Side-chain preferences of a minibinder against a Microbulbifer DUF930 protein

The target is a DUF930 domain-containing protein from Microbulbifer, and the sequence used here may represent one domain of it.

Target sequence: MLHAPTAVVRFSLPLLAVLALSAWTRAADETVGEPQLSAAQTKVVEEQIAGLKSAEGRQLASKWSNAKKVAEVMCQPLALETLRARVPGTDRVFLGTEDQGTLTLSSNRLLSGRGELRLGNDWREFLFDCHLDPDTGKATAFRVTFEER

The site spans helices, strands and connecting loops, and mixes aromatic and aliphatic side chains with charges of both signs. It is approached by a helical minibinder of 71 residues.

Starting binder sequence: DKKRADLLFDYLFHKKGDTPELRKDPKYRKIYDDMLAAVKADDFAAFLKTVKKAGADPDSALEVWFQLQNE

Backbone model:
Amino acid sequence: MLHAPTAVVRFSLPLLAVLALSAWTRAADETVGEPQLSAAQTKVVEEQIAGLKSAEGRQLASKWSNAKKVAEVMCQPLALETLRARVPGTDRVFLGTEDQGTLTLSSNRLLSGRGELRLGNDWREFLFDCHLDPDTGKATAFRVTFEER
Amino acid sequence: DKKRADLLFDYLFHKKGDTPELRKDPKYRKIYDDMLAAVKADDFAAFLKTVKKAGADPDSALEVWFQLQNE
Repeated sequence: MLHAPTAVVRFSLPLLAVLALSAWTRAADETVGEPQLSAAQTKVVEEQIAGLKSAEGRQLASKWSNAKKVAEVMCQPLALETLRARVPGTDRVFLGTEDQGTLTLSSNRLLSGRGELRLGNDWREFLFDCHLDPDTGKATAFRVTFEER
Repeated sequence: DKKRADLLFDYLFHKKGDTPELRKDPKYRKIYDDMLAAVKADDFAAFLKTVKKAGADPDSALEVWFQLQNE
């Protein structure tokens, strides 16, 4: 003889874990949290951007991160000189790529990242450190490591 | 001016993952000619319009244009 089964059903409360994604997680390495440039560094960057003839060019450059402004204005000329000496035939040097996280301004004294050089029709990637002087707004050293890929 | 236009074109399409000889491809002739005309006129706004129409990146266009201005 089977007895009637007793079903005990307990309602489980739905566990709602609301993970609040702050805007900081998306924007942290592009604009927010970047080091402040010195007054001298700001002057150098702003003068070079103001020297662009095109209003559209000035507007685009003004939206660059501090890392990109430092890369283009302060580091790139020294990078070109350095890489022409190290890799004869280098005709252009580009600092940063379109990939996220290719330029990092860790302080107003150091920019690090990835770059590319052009040698004829060939492109070579490299890692770099660019040392900065906040008192002058100039780059003082540029160091390169080639990747073995 | 031709050297500048060549560099701008080659870099922009390199960043898109394209081959280095697209300047010589008839498919890209009008795009290249428009870029060259903008370079000759020193007209970044016209250059930028052509870059956008070609589906290339405006920030990459400014990067190269800025470097060439500083030479």

All structures here are computed, and each effect comes from comparing predicted interfaces, with nothing measured. Every candidate is built on, and compared with, the best design so far, called the template. Mutations always refer to the binder.

Q69N is predicted to be neutral. In the fifth helix of the binder, Gln69 hydrogen-bonds to the backbone of target Gly51 and rests against Leu52, whereas the shorter asparagine keeps no consistent contact. Those interactions therefore seem to contribute little. The starting design remains the template.

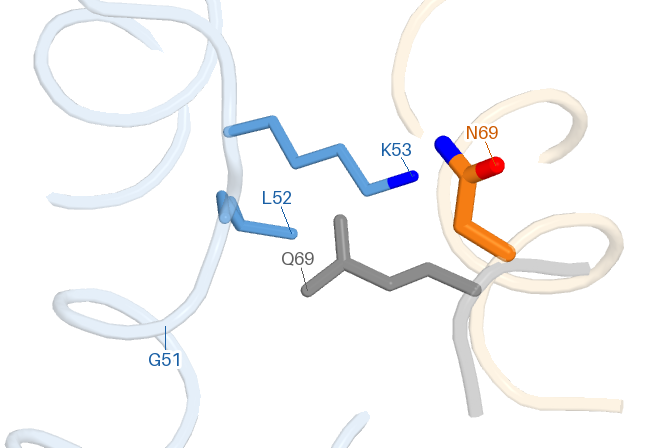
Q69N near target Gly51, Leu52 and Lys53, with the old side chain in gray, the new one in orange and target residues in blue. Dashes in these pictures mark polar contacts in a single prediction; some don't hold up in repeat predictions, and the text doesn't count them.

F66W, in the same helix, is predicted to strengthen binding greatly. Phe66 lies against target Gln48, Leu52, Glu72 and Val73. Tryptophan keeps all of these except Glu72 and also reaches the target's Ile49 and Trp64, while binder Asp59 gains a hydrogen bond to that same Trp64. The larger indole ring probably fills this mostly hydrophobic pocket more completely. This candidate becomes the template.

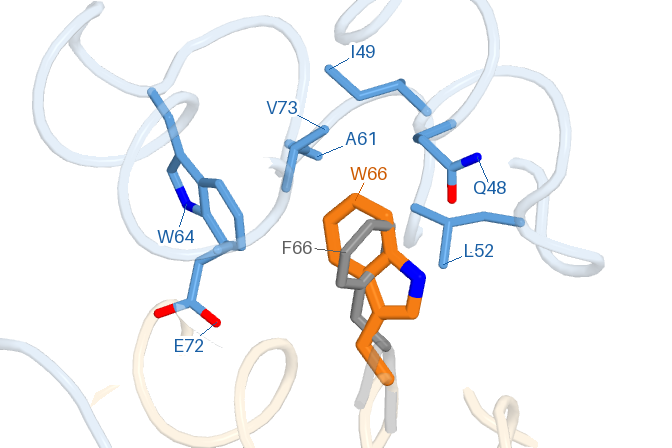
F66W among target Gln48, Ile49, Leu52, Ala61, Trp64, Glu72 and Val73.

A45I is expected to give a much weaker binder. In the fourth helix, alanine and isoleucine both touch target Glu56, so the added bulk finds no new partner, and binder Asp57 loses its contact with target Glu98. A branched hydrophobe may sit poorly against the carboxylate and shift the binder. Ala45 is retained.

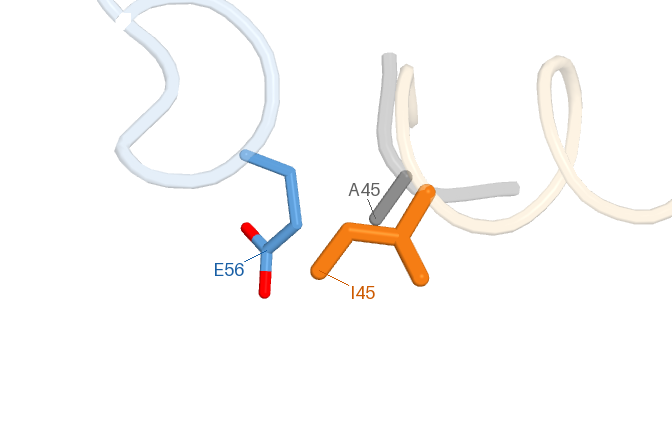
A45I beside target Glu56.

The pair L7F/Q67F brings a large predicted loss. In the binder's first helix, Leu7 lies along target Arg92 and Arg118, and phenylalanine exchanges the Arg118 contact for one with Phe94. Binder Gln67 touches target Gln76 and Phe94 and hydrogen-bonds to the backbone of Val93, while its replacement meets only Arg92. Losing that bond is a plausible cost, but the two mutations cannot be separated here, and neither is kept.

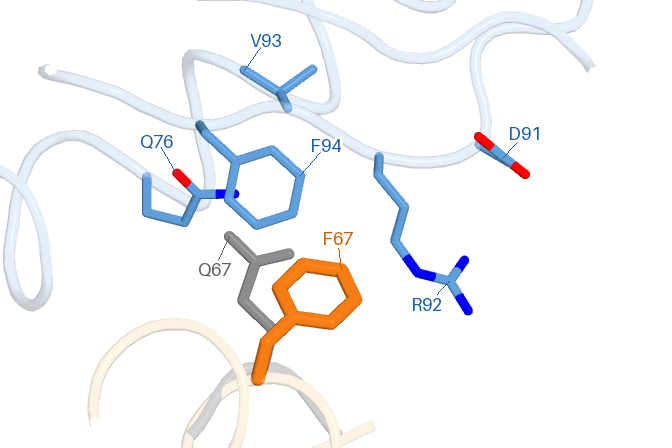
Q67F with target Gln76, Asp91, Arg92, Val93 and Phe94.

D59N/E71D is predicted to be beneficial. Asn59, in the binder's fifth helix, preserves the hydrogen bond that aspartate makes to target Trp64. In the terminal loop, Asp71 preserves the salt bridge to target Arg92, although it packs less against the arginine than glutamate does. Removing a negative charge from beside an aromatic ring could help, but the contacts offer no clear explanation and neither mutation can be credited alone. Both enter the template.

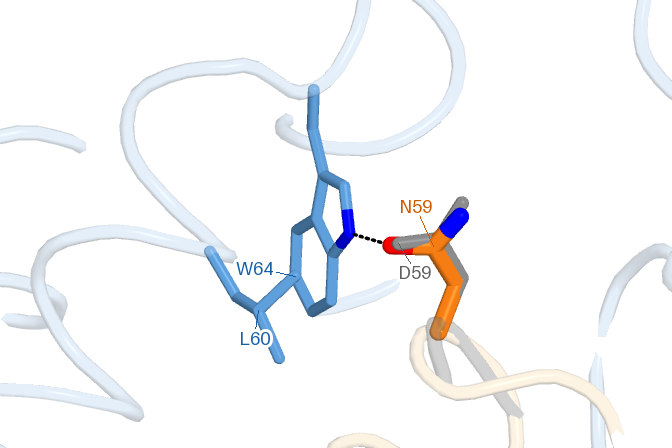
D59N beside target Leu60 and Trp64.

L62T is predicted to be strongly deleterious. Leu62 projects from the binder's fifth helix into a nonpolar patch formed by target Gly57, Leu60, Ala61 and Trp64. With threonine, the binder can no longer be placed reliably, so no new contacts can be described. A shorter, partly polar side chain presumably fails to fill the patch, which suggests that this leucine is an anchor. It stays.

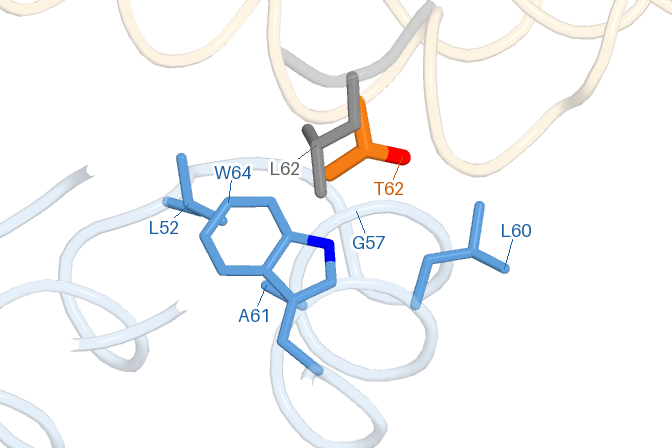
L62T with target Leu52, Gly57, Leu60, Ala61 and Trp64.

Q67E is predicted to weaken binding sharply. The glutamate touches and hydrogen-bonds to target Gln76, giving up glutamine's bond to the Val93 backbone and its contact with Phe94. A salt bridge gained between binder Lys15 and target Glu116 does not compensate. Glutamate, like the phenylalanine tried earlier, has no amide with which to donate a hydrogen bond, and this may be what the target strand requires. The template keeps Gln67.

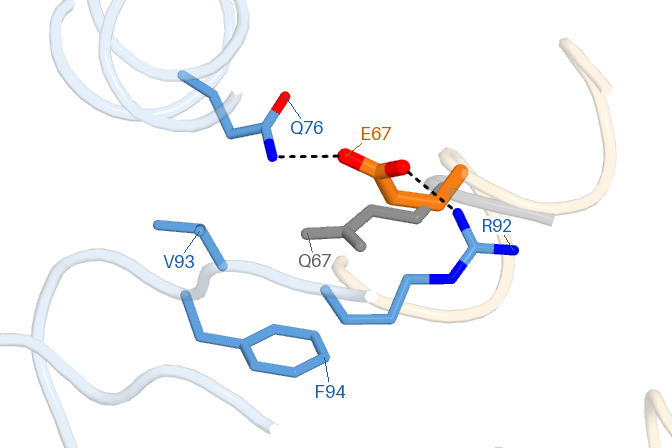
Q67E with target Gln76, Arg92, Val93 and Phe94.

For F44R, the predicted loss is large. Phe44, in the binder's fourth helix, covers target Ser54, Glu56 and Gly57, and the arginine candidate has no dependable binding mode. Although an acid lies nearby, a flexible cation is probably a poor substitute for a flat, nonpolar ring over the surface that glycine leaves open. The mutation is set aside.

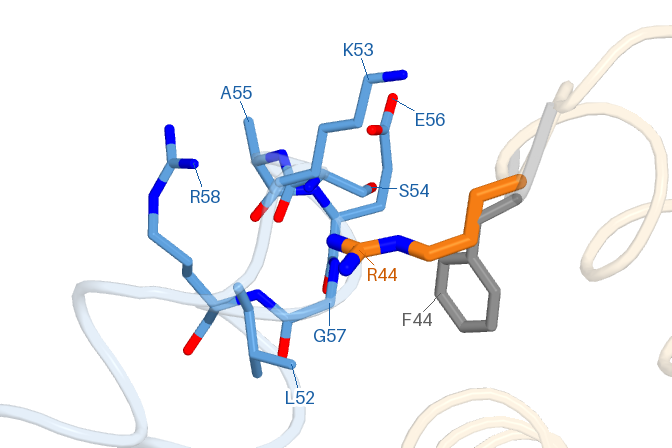
F44R laid onto the earlier design's pose, with target residues Leu52 to Arg58.

L48K is expected to be a far weaker binder. Leu48, one turn along the binder's fourth helix, only grazes target Glu56 and Leu60. Lysine forms a salt bridge with Glu56, and elsewhere binder Lys15 and Gln67 gain contacts with target Glu116 and Gln76. These additions do not account for the result; the leucine may support the binder's own packing or shield the neighboring hydrophobic patch. The template is unchanged.

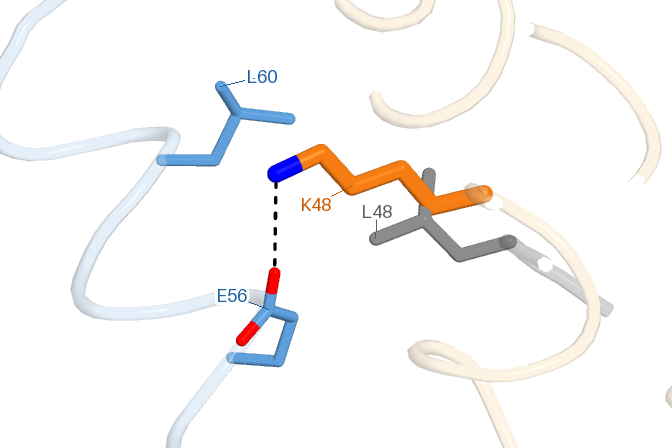
L48K near target Glu56 and Leu60.

L7V is predicted to weaken binding. Valine still meets target Arg92 but no longer reaches Arg118. Binder Ala45 also leaves target Glu56, while binder Gln67 picks up target Gln76. Leucine seems to have the right length and shape to span both arginines, which neither valine nor the earlier phenylalanine does, and it is retained.

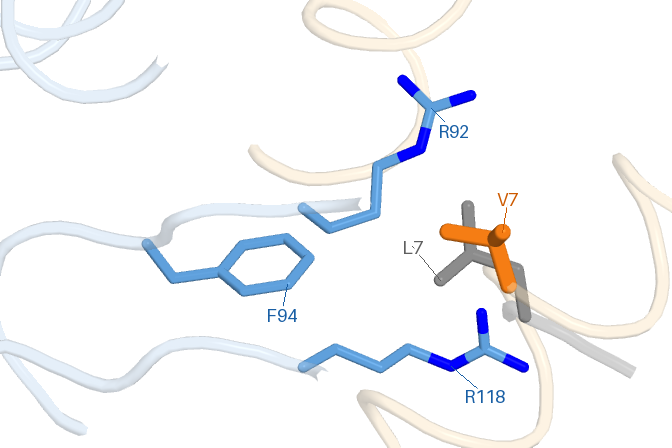
L7V with target Arg92, Phe94 and Arg118.

Q69Y is predicted to be markedly deleterious. In this template, binder Gln69 merely brushes target Leu52 and Lys53, and tyrosine finds no lasting partner. Binder Lys15 gains a salt bridge to target Glu116, but binder Trp66 loses its contact with target Ile49. Since asparagine was tolerated in the starting design, the cost more likely comes from a bulky ring disturbing the nearby tryptophan than from the absence of glutamine. The mutation is dropped.

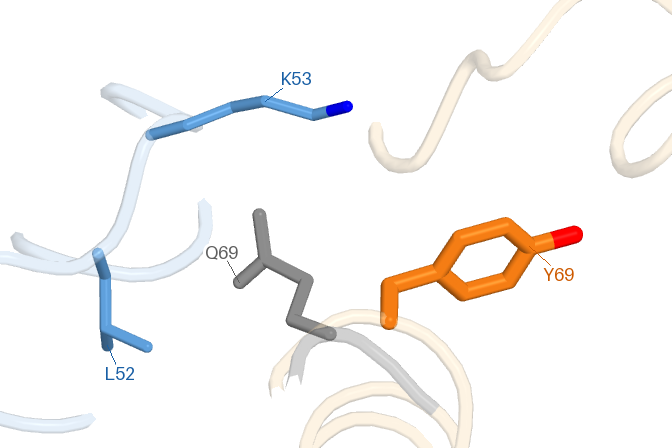
Q69Y near target Leu52 and Lys53.

E63Y gives a large predicted loss. Glu63, in the binder's fifth helix, forms a salt bridge with target Lys68 and touches Phe94, but it also presses against the like-charged Glu72. Tyrosine packs against target Lys68, Glu72 and Leu95 and hydrogen-bonds to the Leu95 backbone. The ring may be too large for this space despite its new contacts, and it is not carried forward.

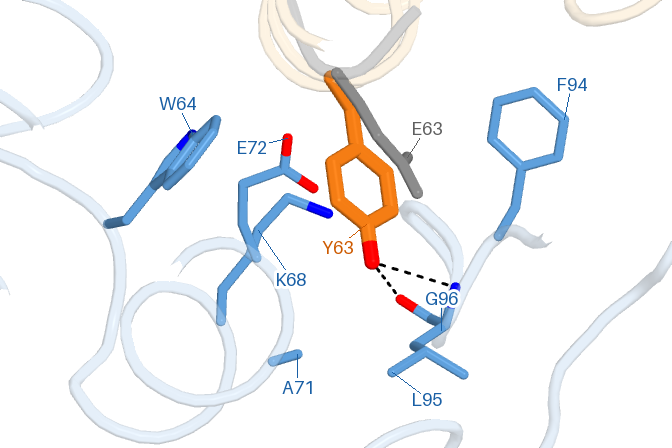
E63Y among target Trp64, Lys68, Ala71, Glu72, Phe94, Leu95 and Gly96.

F44Y is predicted to weaken binding substantially. Tyrosine covers the same target residues as phenylalanine, namely Ser54, Glu56 and Gly57, although neighboring binder Ala45 loses touch with Glu56. So small a change in contacts hardly explains the effect. Taken with the arginine result, it suggests that the position does not accept a polar tip, even a single hydroxyl. Phe44 stays.

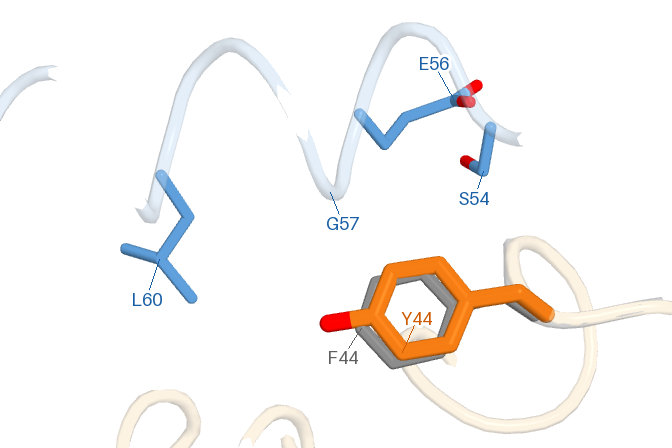
F44Y with target Ser54, Glu56, Gly57 and Leu60.

D42K/A45S is expected to be a considerably weaker binder. Asp42, in a binder loop, lies just within reach of target Lys53, and lysine there holds no stable contact. Ser45 replaces alanine's packing on target Glu56 with a hydrogen bond, and binder Lys15 pairs with target Glu116. Repulsion between the new lysine and Lys53 is one possible cause, but the serine could also be responsible. Neither mutation is adopted.

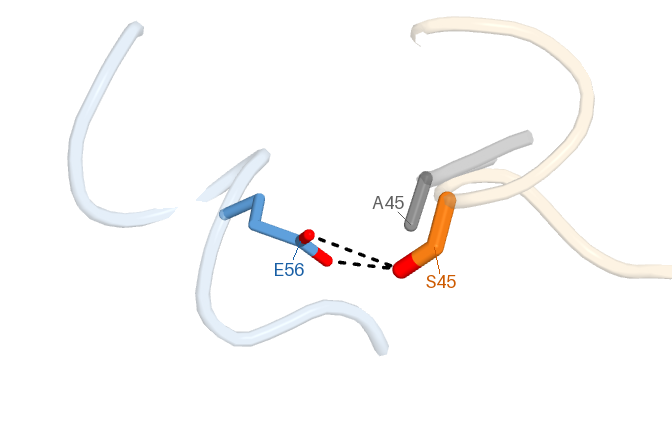
A45S beside target Glu56.

E63A is predicted to strengthen binding. Alanine gives up the salt bridge to target Lys68 and makes only glancing contact with the target's Trp64, Lys68 and Glu72. Binder Leu62 now also reaches target Leu52, while binder Asp10 loses its salt bridge to target Arg118. Removing the acid from beside Glu72 may relieve repulsion, but tyrosine removes that charge too, so small size probably matters as well, perhaps by letting the helix settle more closely. This candidate becomes the template.

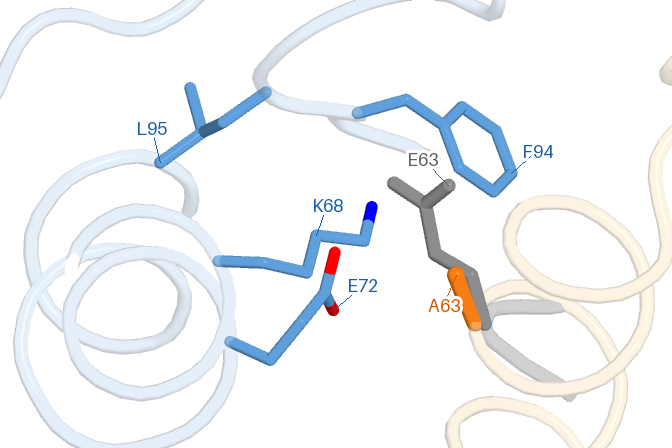
E63A with target Lys68, Glu72, Phe94 and Leu95.

K15H/N59W is predicted to be deleterious. In the binder's first helix, Lys15 now forms a salt bridge with target Glu125, which histidine exchanges for a hydrogen bond to Glu116. Binder Trp59 spreads over target Trp64, Lys68, Thr97 and Glu98 but lacks asparagine's hydrogen bond to Trp64, and binder Leu62 withdraws from target Leu52. The broader packing apparently does not repay these losses, though the share of each mutation is unknown. Both are discarded.

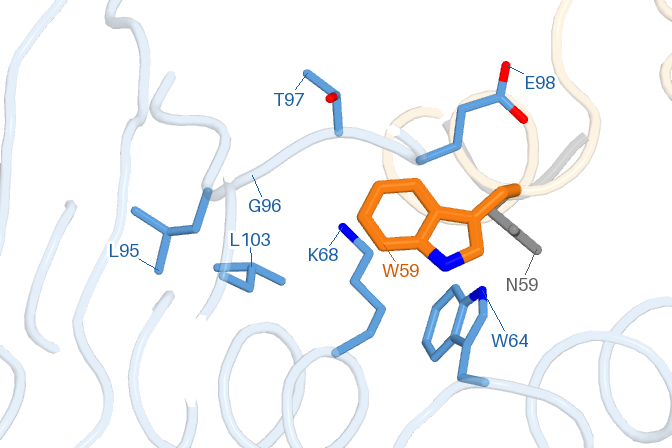
N59W with target Trp64, Lys68, Leu95, Gly96, Thr97, Glu98 and Leu103.

With L68E, the predicted loss is severe. Leu68, in the binder's fifth helix, scarcely meets target Arg92, whereas glutamate forms a salt bridge with it. Binder Gln67 gains a hydrogen bond and packing with target Gln76, but binder Leu62 again loses target Leu52. Arg92 is already paired with binder Asp71 in the template, so a second acid may add little while pulling the helix away from its hydrophobic contacts. Leu68 is kept.

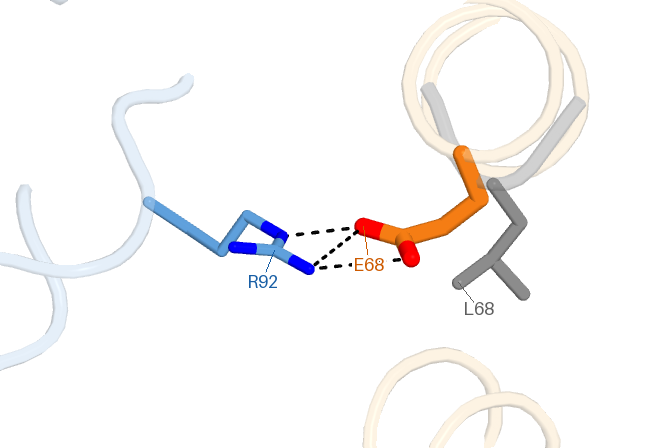
L68E beside target Arg92.

P58Q is predicted to leave binding essentially unchanged. Near the start of the binder's fifth helix, proline and glutamine both only skim target Leu60, consistent with a peripheral position. The salt bridge between binder Asp10 and target Arg118 returns without evident benefit, and the template stands.

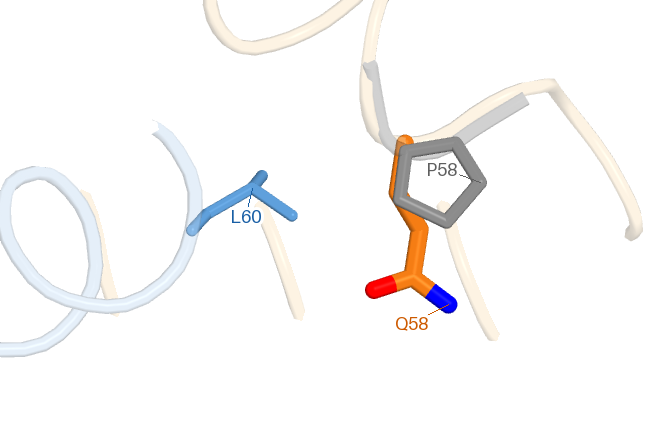
P58Q near target Leu60.

D57G is predicted to be neutral. Asp57, in the preceding binder loop, lies against target Glu98, which glycine hardly reaches, and binder Leu7 loses its contact with target Arg118. Contact between two acids is unlikely to be worth much, and any relief from removing it may be offset by the lost packing. The template keeps Asp57.

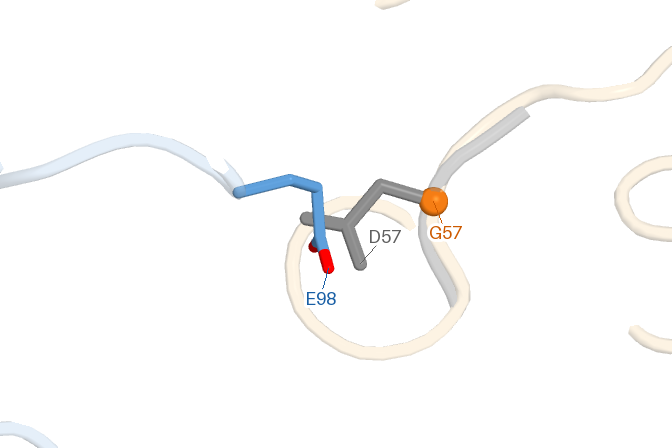
D57G near target Glu98.

The best design overall is thus the E63A candidate, which carries D59N/E63A/F66W/E71D. It is expected to be a much stronger binder than the starting design, and its interface is predicted with confidence.

Final binder sequence: DKKRADLLFDYLFHKKGDTPELRKDPKYRKIYDDMLAAVKADDFAAFLKTVKKAGADPNSALAVWWQLQND

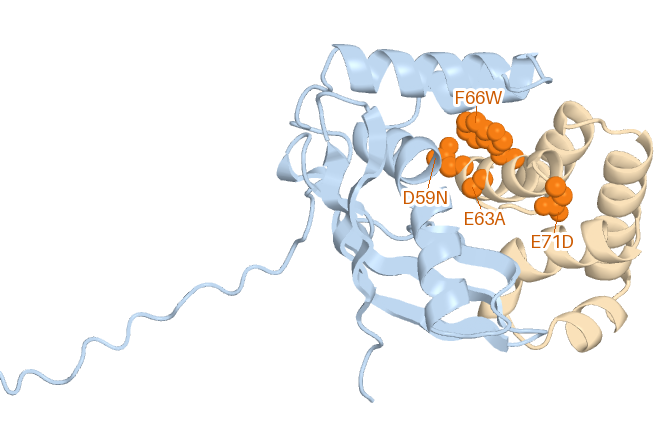
The final complex, with the target in pale blue, the binder in pale orange and side chains that differ from the start as orange spheres.

The predictions favor a binder built around closely fitted hydrophobic side chains: tryptophan at 66 in the pocket lined by target Ile49, Leu52, Trp64 and Val73, leucine at 62 against target Leu60, Ala61 and Trp64, and phenylalanine at 44 over target Gly57. On the target's strands, they favor glutamine at 67 to bond with the Val93 backbone and leucine at 7 to span Arg92 and Arg118. Alanine is preferred at 63 and 45, and leucine at 48 and 68. Asn59 and Asp71, which engage target Trp64 and Arg92, are supported as a pair. Binder Tyr11, His14 and Val64 also contact the strands, but their preferences are untested.

The predictions argue against polar replacements at binder positions 44 and 62, against bulk at 45, 63 and 69, and against an acid at 67. They also disfavor trading the leucines at 48 and 68 for charges, even where a salt bridge results. Positions 57 and 58 appear more forgiving. Across this site, modelled binding depends more on the fit of a few side chains than on adding polar contacts around them.